The target was the FCP1 homology domain-containing protein from Comamonadaceae.

Target sequence: MDTHQQPVWQAYPVQVLFIDFDGVLHPEFCHESQHFMHRDSFEAILRAFPKMDVVISSTWRLKRQLPELKALFSEDVAERVIGLTPLYAELENIPDRLVGYEREAECLAWLQRHDRASQSWLALDDRSWNFRPFNRNVFLLDGHVGLDANAAGGLLARLSQSC

Starting nanobody, numbered sequentially rather than by an antibody scheme: EVQLVESGGGLVQPGGSLRLSCAASGGTSRDYPMGWFRQAPGKEREFVAAIVMGAGITAYADSVKGRFTISADNSKNTAYLQMNSLKPEDTAVYYCAKKGDDGNTDWGQGTLVTVSS

Predicted starting complex, target first:
């Protein structure tokens, strides 16, 4: 196939954003009154990139269904939260290279199941051990603070470079 | 269709300062990022800085952090790039860019910045 584009130099725009909650939308191990303290920053970034869909990868999905999880967001953002990743323990035929990289395997399984495996994606997560080393599809946050002002600027920079 | 009108380039000595402006017109929204990329001779276009005007979130490439500041005047739908402590390696054509609601990027005409003794 003849292509005139250089996808290595120009990343495709991120089309699917996988989000964790703990250590992302609020500090890991914070008091419940601080849950989602970074929601407004996340939503502002999501609104800045209107073509991105959101899929929840958080362990909060273990005890809540998608409609309840969507209700945690503003109405316009909730419409862009389109799914939950499958659970690692329930995955079949995990490629050998992904064994032990649970969150990455969950994200890739979601993409495969929805015929979006060729799309550009990014995961927001605070746990590097859940992704293969040097994975360019994870934006790692410091779980002690989550998506604070500095991290929100970094995410904006990362997304701006994928034009 | 968004039109971007750029100004503020020129020749400056190392250590000097310049301020670039980019005014957007034609049905733009403050929710979408606006900013600058630059392209030096023989190099690929690279990200410099961006701002989401409505939320005030700003972003910078590592090579310019602490020296460049992006800001906005929301009433004029205009972004500004204050470039301080300029170095010869900052020499490039600087392109204003703005994302639209369709996800496409509109580009300005480019403004030459030359940093030379």
């Amino acid at each position: 196939m003849d292509t005139h584009q250089q996808p290595v130099w120009q990343a495709y725009p991120v089309q699917v954003l996988f989000i964790d909650f703990d250590g992302v939308l609020h500090p890991e191990f914070c008091h419940e009154s601080q849950h989602f303290m970074h929601r407004d920053s996340f939503e502002a970034i999501l609104r800045a990139f209107p073509k991105m869909d959101v899929v929840i990868s958080s362990t909060w999905r273990l005890k809540r269904q998608l409609p309840e999880l969507k209700a945690l967001f503003s109405e316009d953002v909730a419409e862009r939260v389109i799914g939950l990743t499958p659970l690692y323990a329930e995955l079949e035929n995990i490629p050998d290279r992904l064994v032990g990289y649970e969150r990455e395997a969950e994200c890739l399984a979601w993409l495969q199941r929805h015929d979006r495996a060729s799309q550009s994606w990014l995961a927001l997560d605070d746990r590097s051990w859940n992704f293969r080393p040097f994975n360019r599809n994870v934006f790692l946050l410091d779980g002690h603070v989550g998506l604070d002002a500095n991290a929100a600027g970094g995410l904006l920079a990362r997304l701006s470079q994928s034009c | 269709e968004v039109q971007l009108v750029e100004s503020g380039g020129g020749l400056v000595q190392p250590g000097g300062s310049l301020r670039l402006s980019c005014a957007a017109s034609g049905g733009t929204s403050r929710d979408y990022p606006m900013g600058w990329f630059r392209q030096a001779p023989g190099k690929e276009r690279e990200f410099v800085a961006a701002i989401v005007m409505g939320a005030g979130i700003t972003a910078y490439a590592d090579s310019v952090k602490g020296r460049f500041t992006i800001s906005a005047d929301n009433s004029k739908n205009t972004a500004y790039l204050q470039m301080n402590s300029l170095k010869p390696e900052d020499t490039a054509v600087y392109y204003c860019a703005k994302k639209g609601d369709d996800g496409n990027t509109d580009w300005g005409q480019g403004t030459l910045v030359t940093v030379s003794s």

All structures and outcomes described here were computed, and no statement about binding rests on experiment.

The first candidate, A59P in the binder's CDR2, was predicted to be strongly deleterious relative to the starting design. A59 had rested against the target's helical residues L156 and A157, whereas the proline variant could not be placed with confidence. Proline restricts the backbone and lacks an amide hydrogen, so it may have distorted the strand facing this helix.

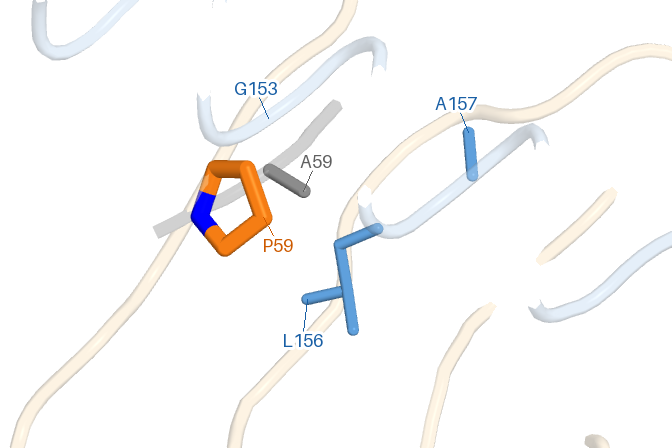
Binder substitution A59P, with the old side chain in gray, the new one in orange and target G153, L156 and A157 in blue. These views use one predicted model apiece and draw its polar contacts as dashes; only those that persist from model to model count as bonds in the text.

Combining Y32Q, V52K and K99R was also predicted to be highly deleterious. In the incumbent, Y32 in CDR1 had met target A48 and P50, V52 in CDR2 had met L156, and K99 in CDR3 had met F49. No reliable complex emerged. A charge beside nonpolar L156 was a plausible liability, although no substitution could be blamed individually.

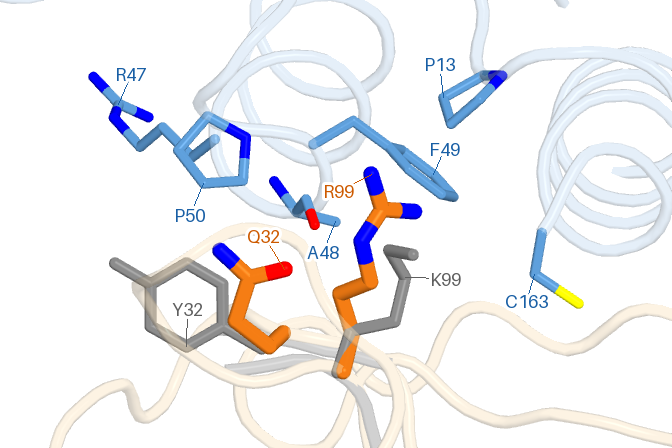
K99R and Y32Q, superimposed on the earlier pose near target A48, F49 and P50.

For A59T, the predicted effect was severely deleterious. Threonine kept the contact with target L156 but exchanged A157 for G153, while binder framework residue F47 lost A157, S160 and Q161. The larger, branched side chain probably fitted poorly where alanine had let the helix approach closely.

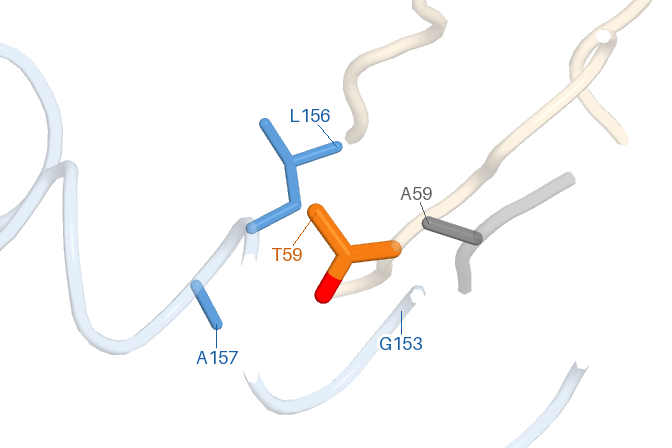
A59T beside target G153, L156 and A157.

A candidate carrying Y32H, I57T and A59H was predicted to be strongly deleterious. Binder I57 in CDR2 had occupied a hydrophobic patch formed by target I45, A152 and L156, and the variant had no dependable binding mode. Reduced nonpolar surface at position 57, crowding at 59 and a smaller ring at 32 could each have contributed.

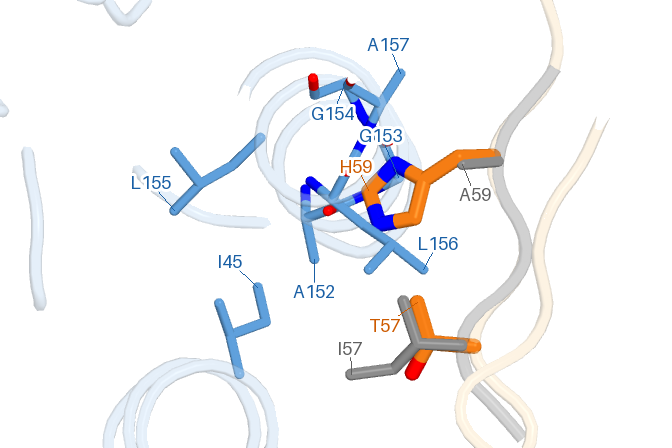
I57T and A59H, overlaid on the earlier pose with target I45, A152, L156 and A157.

Together, Y32W, P33D and D101S were predicted to be markedly deleterious. W32 made no stable contact, and D33 retained only target A48, where proline had also reached F49 and L156. Position 101 still grazed target P50, but binder D102 lost its backbone hydrogen bond to K51. Aspartate seemed ill suited to this nonpolar surface, though its effect was not isolated.

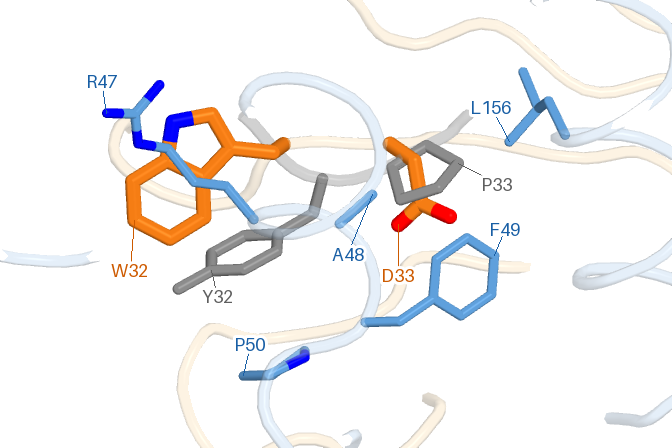
P33D and Y32W near target A48, F49, P50 and L156.

Y32W alone was likewise predicted to be strongly deleterious. Tryptophan remained against target P50 but lost A48, and binder I57 gained a contact with S41. The larger ring may have shifted the binder's seating, which suggested that aromatic character was not sufficient at this position.

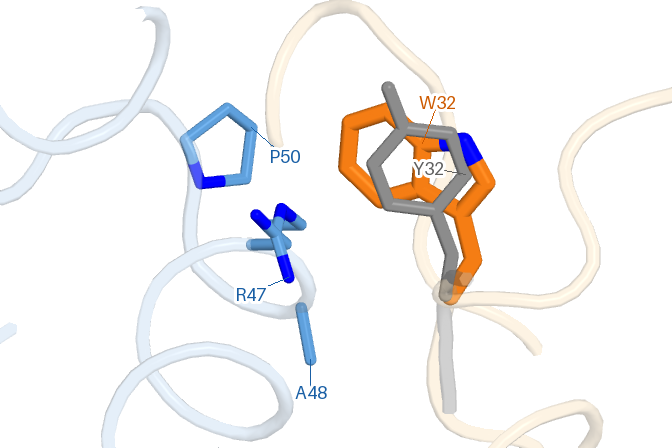
Y32W with target R47, A48 and P50.

The combination of V52W, D101L and G103E was predicted to be beneficial and replaced the starting design as the incumbent. Whereas valine had touched target L156, W52 lay across the helical residues A44, I45 and A48. In CDR3, E103 formed a salt bridge with target K51, which glycine had only brushed, and L101 had no persistent partner. Binder K99 and T105 gained hydrogen bonds to the backbones of target A48 and W9, respectively. In exchange, binder Y32 lost P50, F47 lost Q161, and D102 lost its hydrogen bond to K51. Broader hydrophobic coverage and charge pairing were both possible explanations, which this candidate could not distinguish.

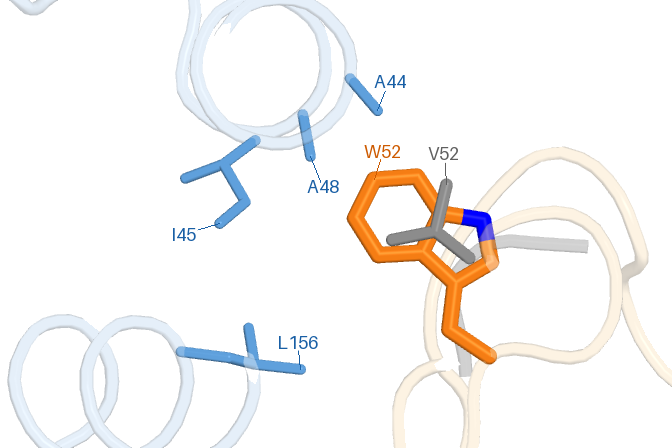
V52W among target A44, I45, A48 and L156.

On this new background, K98I was predicted to be highly deleterious. K98 in CDR3 had made only glancing contact with target W9, yet the variant could not be confidently positioned. So marginal a contact did not explain the result, and a role in supporting the loop remained conjecture.

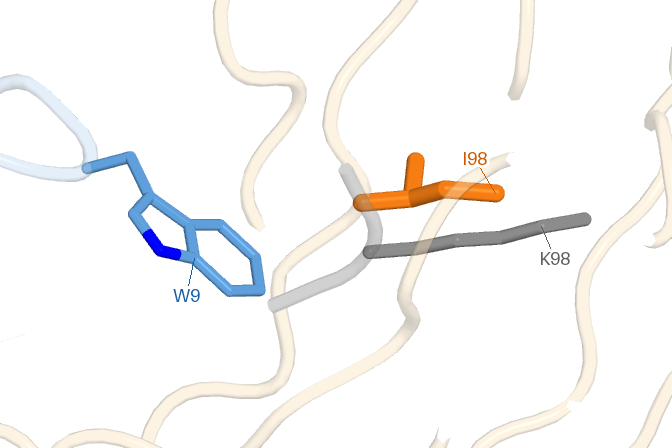
K98I near target W9.

The reversion E103G was predicted to be neutral, and the incumbent kept its glutamate. Glycine merely skimmed target A48 and P50, and both the salt bridge to K51 and the hydrogen bond from binder T105 to W9 disappeared. These interactions therefore appeared dispensable, pointing to V52W, D101L or both as the source of the earlier gain.

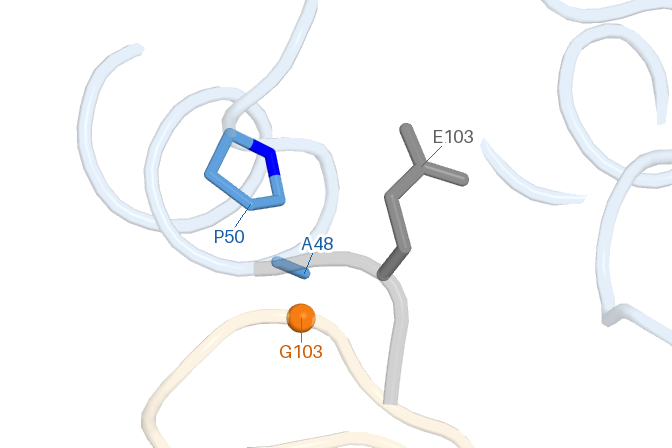
E103G near target A48 and P50, with the old binder superimposed on the new pose.

A strongly deleterious effect was predicted for G35N, A55G and T105L together. Binder G35 and A55 had lain at the fringes of target W9 and A44, respectively, while T105 had both leaned on W9 and hydrogen-bonded to its backbone. The variant's placement was uncertain. Leucine lacks threonine's hydroxyl, but that bond had just been lost without evident cost, so added bulk near W9 or a more flexible CDR2 may have mattered more.

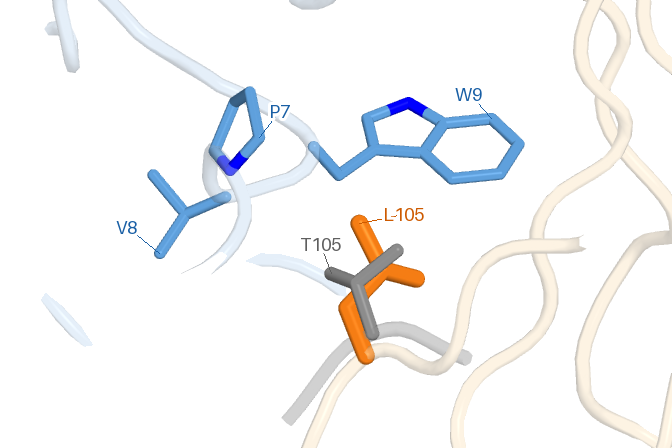
T105L, overlaid on the earlier pose beside target P7, V8 and W9.

Y32S was predicted to be severely deleterious. Tyrosine had still contacted target A48 in the incumbent, and with serine no trustworthy complex was obtained. Taken with Y32W, this suggested a requirement for size and shape, with serine too small to cover the site and tryptophan too large to sit in the same way.

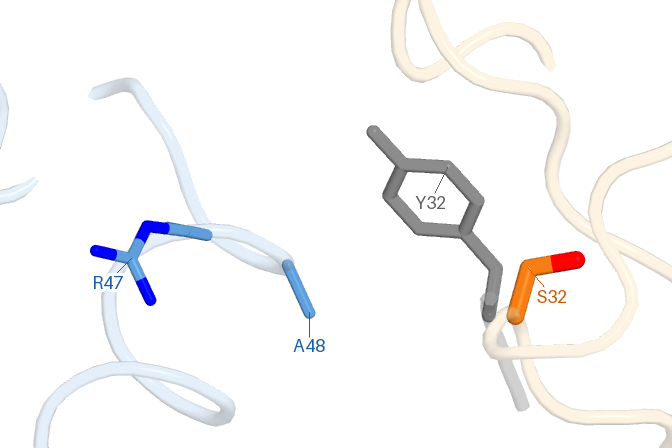
Y32S, placed on the earlier pose next to target R47 and A48.

The candidate bearing I57N, T58H and K99I was predicted to be markedly deleterious. Binder I57 had covered the patch of target I45, A152 and L156, and T58 had scarcely reached G153. K99 had lain against target W9 and F49 while hydrogen-bonding to the backbone of A48. No pose could be assigned reliably, and the causes were inseparable, but asparagine would put a polar amide on a hydrophobic patch and isoleucine could not reproduce lysine's side-chain hydrogen bond.

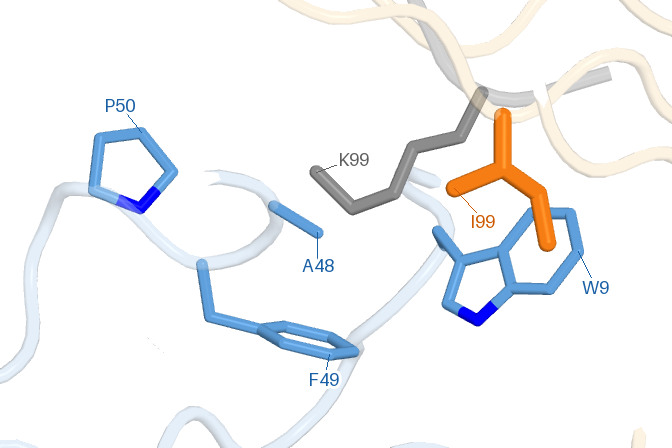
K99I, superimposed on the earlier pose with target W9, A48, F49 and P50.

L101R was predicted to be beneficial and was carried forward. Neither leucine nor arginine maintained a contact with the target, so the interface offered no direct explanation. A charged side chain may simply have suited an exposed CDR3 position better than a hydrophobic one.

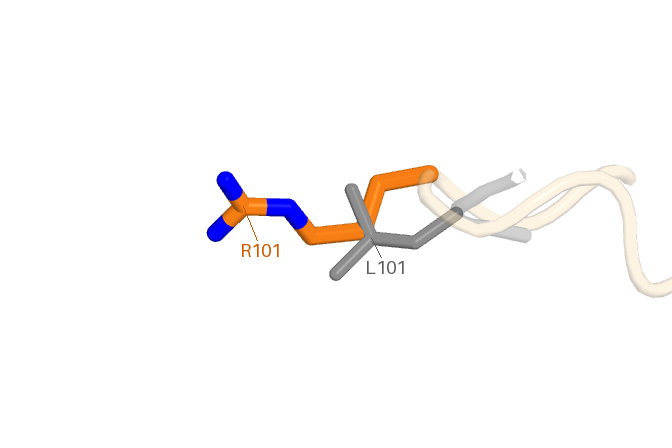
L101R, with no target residue close enough to be drawn.

With A97P, the prediction was strongly deleterious. A97, at the base of CDR3, had sat against target W9, and the variant lacked a well-defined binding mode. As at position 59, proline may have disrupted the backbone geometry that presented a small side chain to the target.

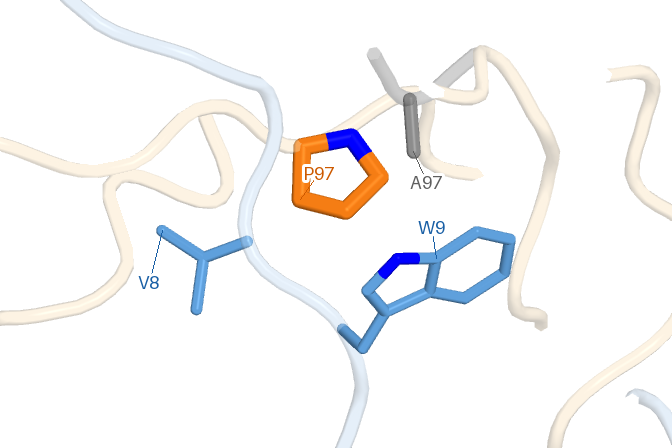
A97P beside target V8 and W9.

I57L was predicted to be highly deleterious. Isoleucine had contacted target A152 and L156 in the incumbent, whereas the leucine variant could not be placed reliably. Because these side chains share their size and nonpolar character, the result implied that the position of the branch mattered, either for packing or for the conformation of CDR2.

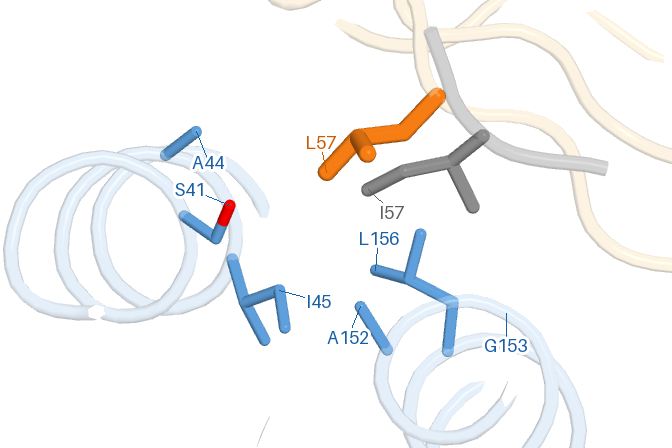
I57L near target I45, A152, G153 and L156.

W52I was predicted to be beneficial and entered the incumbent. Isoleucine gave up target A44 and I45, kept A48 and recovered L156, the original valine's partner. Binder Y32 also regained P50, and P33 gained contact with A48. A compact branched side chain apparently bridged the two target helices while leaving CDR1 room to settle.

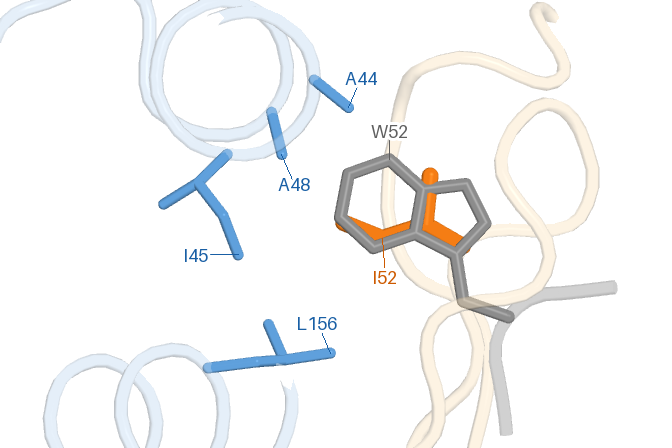
W52I among target A44, I45, A48 and L156.

This candidate was the best overall, differing from the start by V52I, D101R and G103E. Their combined effect was predicted to be strongly beneficial, and the interface was modelled with confidence.

Final sequence: EVQLVESGGGLVQPGGSLRLSCAASGGTSRDYPMGWFRQAPGKEREFVAAIIMGAGITAYADSVKGRFTISADNSKNTAYLQMNSLKPEDTAVYYCAKKGRDENTDWGQGTLVTVSS

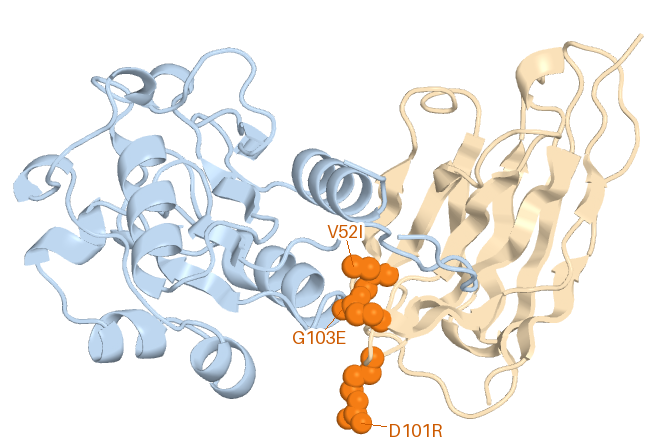
The whole final complex, with the target in pale blue, the binder in pale orange and the side chains that differ from the start as orange spheres.

Overall, the predictions favored a closely fitted, largely nonpolar surface against the target helices bearing A48 and L156. On the binder, this meant isoleucine at 52 and 57, a small alanine at 59 and tyrosine at 32, accompanied by P33 and by F47 against target A157, S160 and Q161. The target's P7 to W9 loop provided a further anchor. Binder P33, F37, A50, A97 and K99 surrounded W9, R45 and W107 met P7, and K99, T105 and W107 hydrogen-bonded to the target backbone at A48, W9 and P7, respectively, although most of these positions were never varied alone.

At the binder's periphery, arginine was preferred to leucine at 101, and the salt bridge from 103 appeared optional. The predictions disfavored proline at 59 or 97, threonine at 59, tryptophan or serine at 32, isoleucine at 98 and even leucine at 57. Charged or polar replacements at 33, 52 and 57 also appeared best avoided, though that evidence came only from combined substitutions.